Engineer: The target is a cell division protein from Bacteroidota: MPIIHLETLINADKETVFDIARSIDLHQISTAHTNETAVAGKTSGLIELNESVTWEAKHFGIVQRLSSKITEMKSPDYFVDEMVFGAFKSFRHEHIFEANEADTLMTDVFNYVSPLGVLGKLANVLFLNRYVTDLLVQRNKILKEHAERKQGLFNF

The starting design is a 68-residue minibinder: DAEFTRRALAAIRAGDERRVARLAEGQFRKMLRENRPSGRSRRQAEETFRIYLDPWLKLAREAKRAQQ

A model of the two together, with the target as the first chain:
């Protein structure tokens, strides 16, 4: 069962980072390279507990839909989204935020089950784990840049 | 399935896209027979297979280019 664990140090306060991470609008910006768009459920603003969003994005040259729901949230410490439907058998994504002096340590724990049995397990070894890891790393880089820019505007 | 894995890796390394597709389709059909999904679950599995097939073929194409 694949688990992707990422840590990102962000020079912004925890509340700023928490809100950036759950912003539907900023998520679309952070994944623009896949043309990800919120098409159903909560399509703008800050997603809350028990809300869901359906994303439409291009992966591997094919437009796909993925829907997730916020199943746990304790503001501003963590939230969890889980797949409702999509190109996994399942996933659970934990977002954890810890203050580190003036910074925030954002931890992502992405746990997924590959679809298609043996095909999915082999795909995971060959390309899927790396592809998903790279998507999350790129998303986090963009979220970090936005959070730090927002924090910088506040400090001026 | 160790035999499927071994054959699929060999086909990818050889750059044989047609054989990669045949092996993947065979394994997908086997999974459908064993799990017998219906309705929405079957459609979802078929869509997922189409999505995953393309990067498999891309790996074979890349392997073929690397041999030149």

How does it sit?

Analyst: Binder helix 3 lies along a largely hydrophobic surface. Its Thr48 meets target Ala87, Pro115 and Leu116, while its Tyr52 reaches Pro115, Leu116, Ala123 and Leu128. Binder Pro55 touches target Phe60 and Phe127, and binder Trp56 covers Leu119, Leu122, Ala123 and Phe127. Binder Gln44 and Tyr52 hydrogen-bond to the target backbone, and helices 1 and 2 add contacts around target Leu116, Val118, Leu119 and Leu126. All structures and outcomes here are computed and would need confirming by experiment.

Engineer: Would changing binder Thr48 to Val make it bind better or worse?

Analyst: Worse, by prediction. Threonine sits against target Ala87, Pro115 and Leu116, but the variant cannot be placed reliably, so there are no new contacts to explain the drop. The starting design remains the parent, the best so far and the basis for the next step.

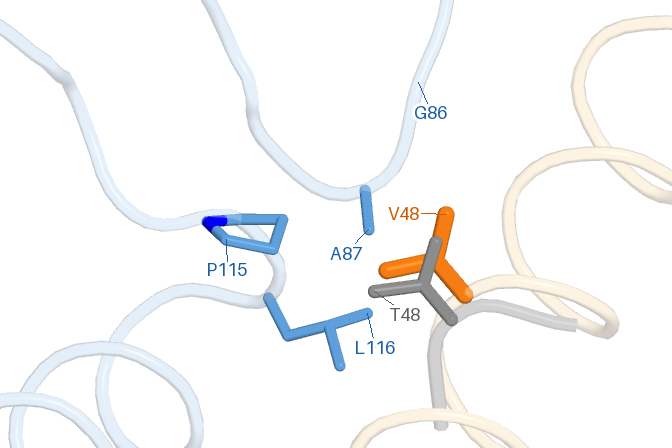
Binder Thr48 to Val, with the old side chain gray, the new one orange, and target Gly86, Ala87, Pro115 and Leu116 blue. Only one of the repeated predictions is pictured each time, with dashes for its possible hydrogen bonds; only those that persist from model to model count as bonds in the text.

Engineer: Does binder Asp1 to Thr weaken or strengthen the association?

Analyst: It is predicted to do neither, so the parent stays. Aspartate rests against target Val118, whereas threonine only grazes it. This contact at the tip of the chain seems to matter little.

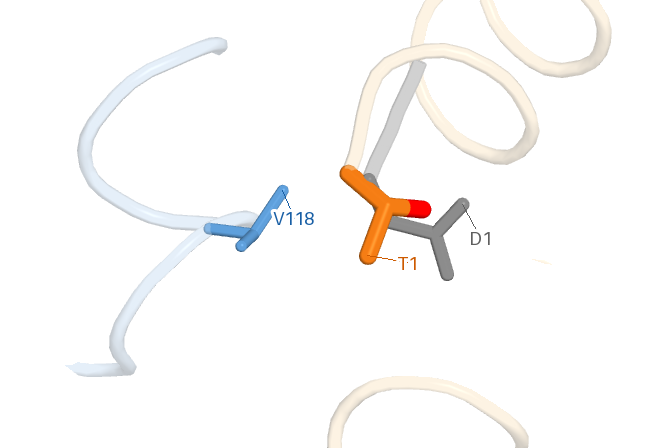
Binder Asp1 to Thr beside target Val118.

Engineer: What's binder Ala45 to Ile likely to do to binding?

Analyst: Likely nothing, and it is not kept. Either side chain on helix 3 only brushes target Leu116, so the extra bulk adds no real packing. Binder Gln44 loses its hydrogen bond to the target Gly86 backbone and binder Phe49 leaves Leu116, without an evident net cost.

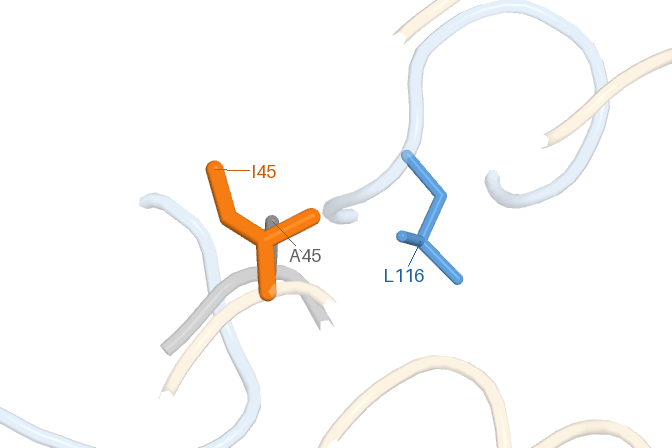
Binder Ala45 to Ile near target Leu116.

Engineer: Is binder Arg50 to Lys expected to increase affinity?

Analyst: No; no change is expected, and arginine stays. Both residues give helix 3 a long, positively charged side chain, and both scarcely reach target Ile62.

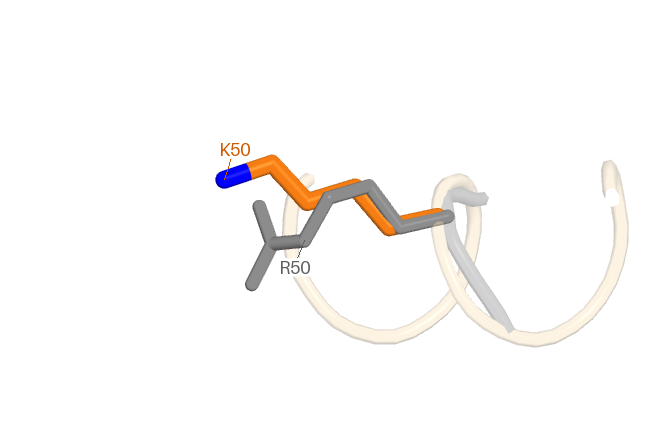
Binder Arg50 to Lys, with no target residue close enough to be drawn.

Engineer: Would the binder do better or worse than the parent with Met31 to Trp?

Analyst: Better, in the prediction, and this becomes the parent. Both helix 2 residues lie against target Leu116, but the broad indole ring may cover it more fully. Elsewhere, binder Phe28 gains target Leu119, binder Arg40 gains target Phe85, and binder Leu9 shifts from target Leu126 to Leu122. Binder Thr48 and Phe49 lose target Pro115 and Leu116, respectively, so the benefit may also involve the interface resettling.

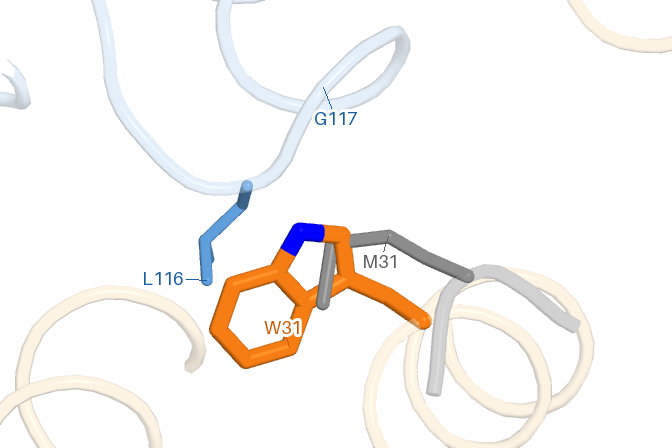
Binder Met31 to Trp with target Leu116 and Gly117.

Engineer: Do binder Ala24 to Leu, Trp31 to Val and Trp56 to Glu together weaken or strengthen the association?

Analyst: They are predicted to weaken it greatly, and none is kept. In the parent, Ala24 skims target Leu119, Trp31 covers Leu116, and Trp56 lies among Leu119, Leu122, Ala123, Leu126 and Phe127. The variant has no dependable placement. A carboxylate facing that hydrophobic patch is a plausible cause, but shrinking position 31 or crowding position 24 could contribute.

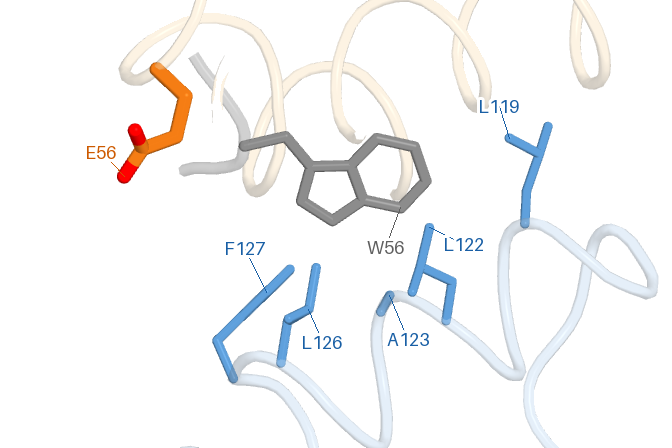
Binder Trp56 to Glu, with the variant laid onto the parent's pose, among target Leu119, Leu122, Ala123, Leu126 and Phe127.

Engineer: What's binder Gln27 to Met likely to do?

Analyst: Likely nothing to binding, so glutamine stays. Both reach from helix 2 to target Val118 and Leu119, which suggests glutamine's carbon chain already suffices. Binder Tyr52 gains a hydrogen bond to the target Pro115 backbone, while binder Arg40 leaves target Phe85 and binder Gln44 loses its hydrogen bond to the target Arg65 backbone and its packing against Gly86.

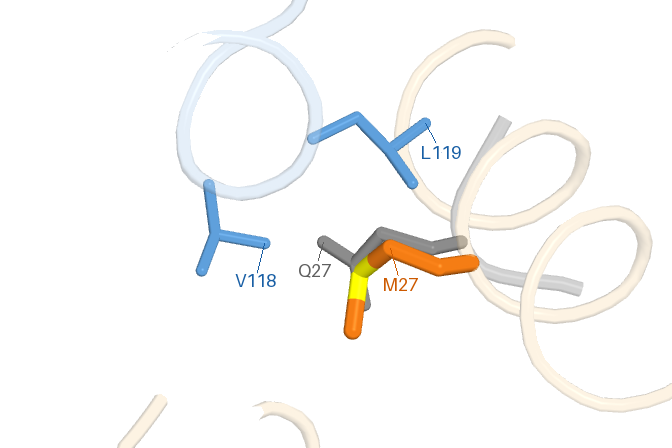
Binder Gln27 to Met beside target Val118 and Leu119.

Engineer: Is binder Pro55 to Met expected to increase affinity?

Analyst: Yes, a large increase is expected, and this is the new parent. Proline touches target Phe60 and Phe127, methionine only Phe127. Proline lacks the backbone NH that a helix uses for hydrogen bonding, so replacing it may relax helix 3, and flexible methionine may fit the aromatic ring well. Binder Leu9 regains target Leu126, binder Thr48 regains target Pro115, and binder Tyr52 hydrogen-bonds to that residue's backbone. Binder Arg40 and Gln44 lose the same contacts as in the previous step.

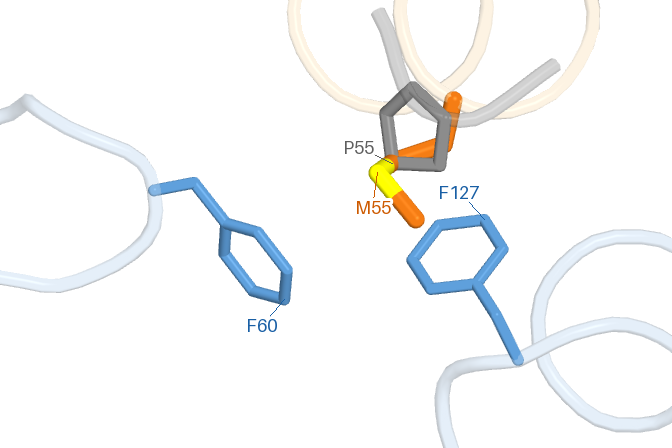
Binder Pro55 to Met with target Phe60 and Phe127.

Engineer: Would binding be better or worse with binder Asp1 to Met, Thr48 to Leu and Phe49 to Met?

Analyst: Worse, as computed, so the parent stands. Position 1 still only grazes target Val118, Leu48 keeps target Pro115 and Leu116, and Met49 keeps target Leu119 while adding Leu116. These contacts do not explain the loss, and no single substitution can be blamed.

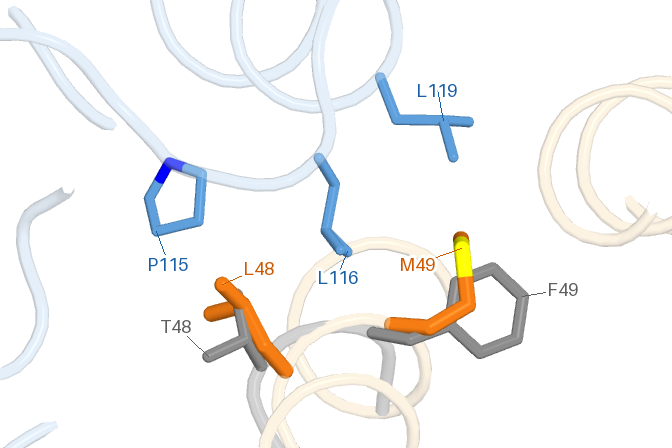
Binder Thr48 to Leu and Phe49 to Met with target Pro115, Leu116 and Leu119.

Engineer: Do binder Asp1 to Asn, Phe28 to Met and Met55 to Leu weaken or strengthen the association?

Analyst: They weaken it in the prediction and are dropped. Asn1 settles against target Val118, Met28 keeps Leu116 and Leu119, and Leu55 touches Phe60 as well as Phe127. Binder Tyr52 gains target Phe127 but loses Gly120 and its hydrogen bond to Pro115, which binder Thr48 also leaves. Losing the ring at 28 or adding a branch at 55 might disturb the fit, but the effects cannot be separated.

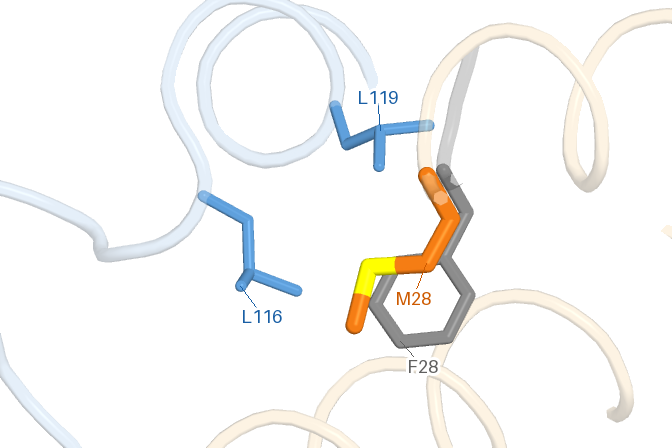
Binder Phe28 to Met against target Leu116 and Leu119.

Engineer: What are binder Thr48 to Val, Ile51 to Gly and Asp54 to Arg likely to do to binding?

Analyst: Likely enhance it, and all three helix 3 substitutions enter the parent. Val48 keeps target Leu116 and trades Pro115 for Ala87. Gly51 largely gives up isoleucine's contact with target Phe60 and Ile62. Where Asp54 has no steady partner, Arg54 lies along Ile62 and hydrogen-bonds to the Phe60 backbone. Binder Arg40 and Gln44 recover their lost contacts, while binder Tyr52 loses target Leu119, Gly120 and its hydrogen bond to Pro115.

Glycine may make room for arginine, though nothing isolates either. Valine alone ranks worse in the starting design, so it either depends on its surroundings or is outweighed here.

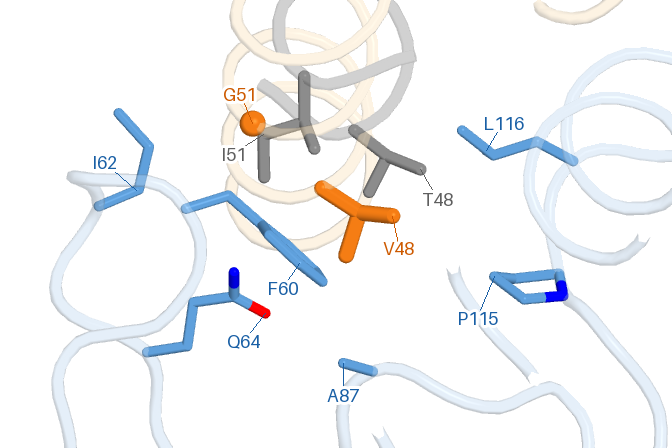
Binder Thr48 to Val and Ile51 to Gly with target Phe60, Ile62, Gln64, Ala87, Pro115 and Leu116.

Engineer: Is binder Trp56 to Phe expected to increase affinity?

Analyst: No; it is expected to stay about level, and tryptophan remains. Phenylalanine keeps target Leu122, Ala123 and Phe127 and exchanges Leu119 for Leu126, while binder Tyr52 gains target Phe60. A smaller aromatic ring apparently serves this patch about as well.

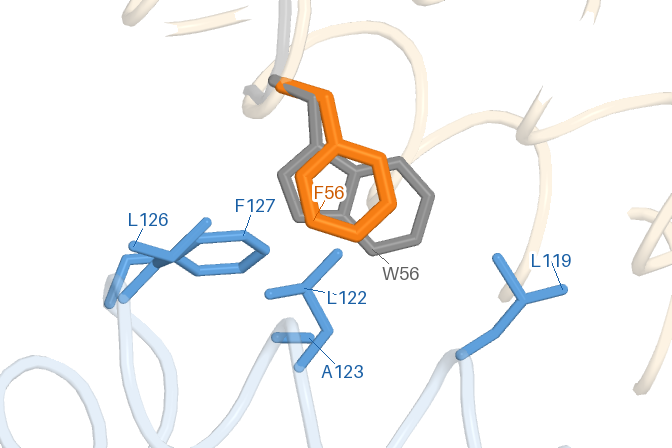
Binder Trp56 to Phe among target Leu119, Leu122, Ala123, Leu126 and Phe127.

Engineer: Would binder Ala8 to Ile give better or worse binding than the parent?

Analyst: Neither; the prediction is about the same, so alanine stays. Isoleucine extends from helix 1 to rest on target Leu122, which alanine hardly reaches. That leucine already has binder neighbours, so more coverage may add little.

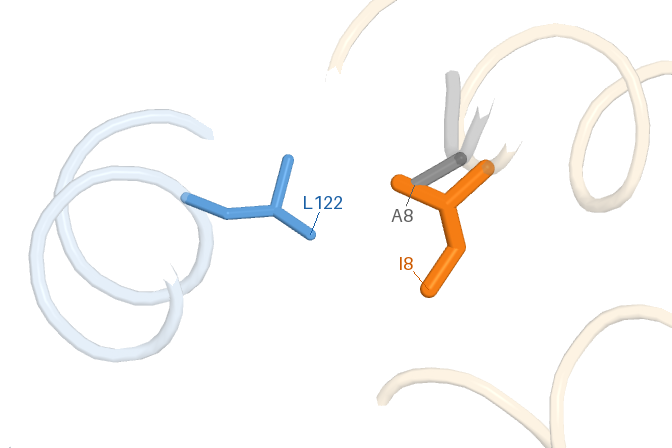
Binder Ala8 to Ile beside target Leu122.

Engineer: Does binder Leu59 to Gly weaken or strengthen the association?

Analyst: Neither, as modelled, and the parent is unchanged. Removing this helix 3 side chain loses the contact with target Leu126, while binder Tyr52 gains target Phe60. The leucine contact appears dispensable here.

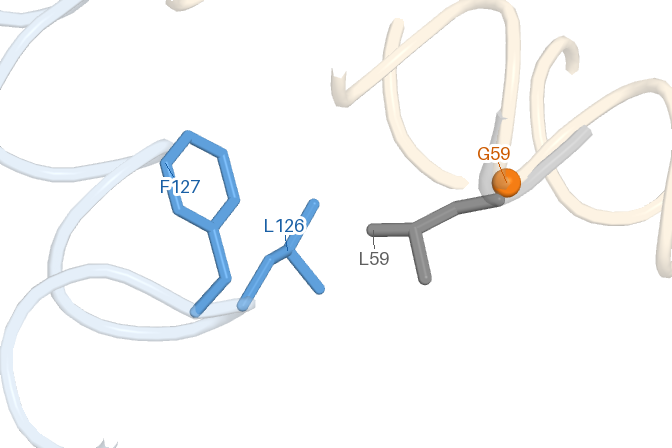
Binder Leu59 to Gly near target Leu126 and Phe127.

Engineer: What's binder Arg40 to Met likely to do to binding?

Analyst: Likely nothing, so arginine stays. Arginine leans from helix 3 onto target Phe85, whereas methionine meets Ala87 and Pro115. One nonpolar contact area may simply replace another.

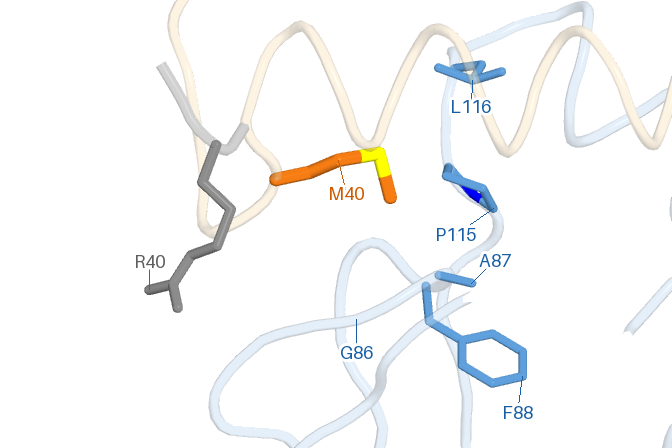
Binder Arg40 to Met, with the old binder laid onto the new pose, near target Gly86, Ala87, Phe88, Pro115 and Leu116.

Engineer: Are binder Glu47 to Ala, Tyr52 to Leu and Arg54 to Glu expected to increase affinity?

Analyst: No; a large decrease is expected, and they are not kept. Ala47 nearly loses glutamate's contact with target Ile62. Leu52 holds target Ala123 and Phe127 but no longer spans to Pro115 and Leu116. Glu54 loses both Ile62 and the hydrogen bond to the target Phe60 backbone. Binder Gln44 gains target Phe85 and binder Val48 gains Pro115, evidently too little to compensate. The losses at 52 and 54 are plausible causes, though their shares are unknown.

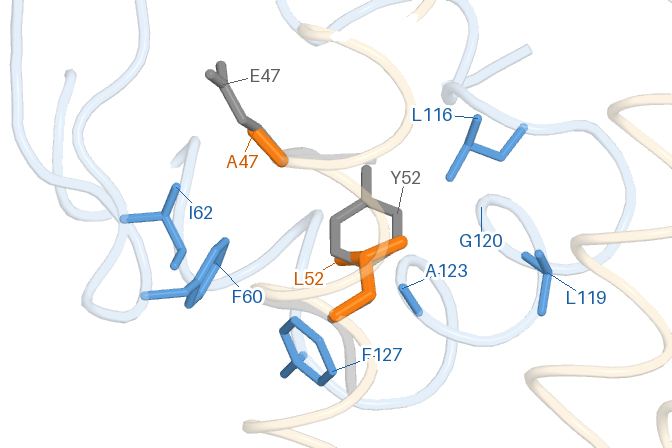
Binder Tyr52 to Leu and Glu47 to Ala with target Phe60, Ile62, Leu116, Leu119, Gly120, Ala123 and Phe127.

Engineer: Which design ranks best overall?

Analyst: The one carrying Met31 to Trp, Thr48 to Val, Ile51 to Gly, Asp54 to Arg and Pro55 to Met. It is predicted to bind far better than the start, with a confidently modelled interface.

Its sequence is: DAEFTRRALAAIRAGDERRVARLAEGQFRKWLRENRPSGRSRRQAEEVFRGYLRMWLKLAREAKRAQQ

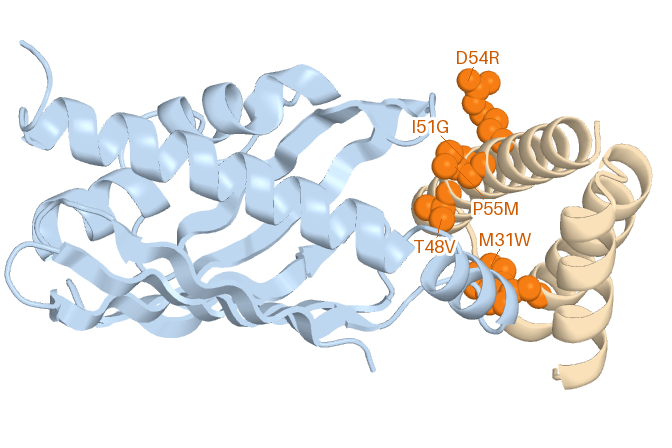
The whole final complex, with the target pale blue, the binder pale orange and the side chains that differ from the start as orange spheres.

Engineer: What does this target want from a binder?

Analyst: The predictions favor broad hydrophobic coverage of the target from Pro115 to Phe127. On the binder, the clearest single gains are tryptophan at 31, against target Leu116, and methionine in place of proline at 55, against target Phe127. Either tryptophan or phenylalanine suits binder position 56. With less certainty, because they come from combined substitutions, the predictions favor keeping binder Phe28, Phe49 and Tyr52, and grouping Val48 and Gly51 with an Arg54 that reaches the target Phe60 backbone.

They disfavor valine at 48 alone in the starting design, along with the combinations that put glutamate at 54 or 56, shrink the aromatics at 31 or 52, or place leucine at 48 or 55. The single substitutions at binder positions 1, 8, 27, 40, 45, 50 and 59 change little, so the predictions favor a well-fitted hydrophobic centre over added contact around its edges.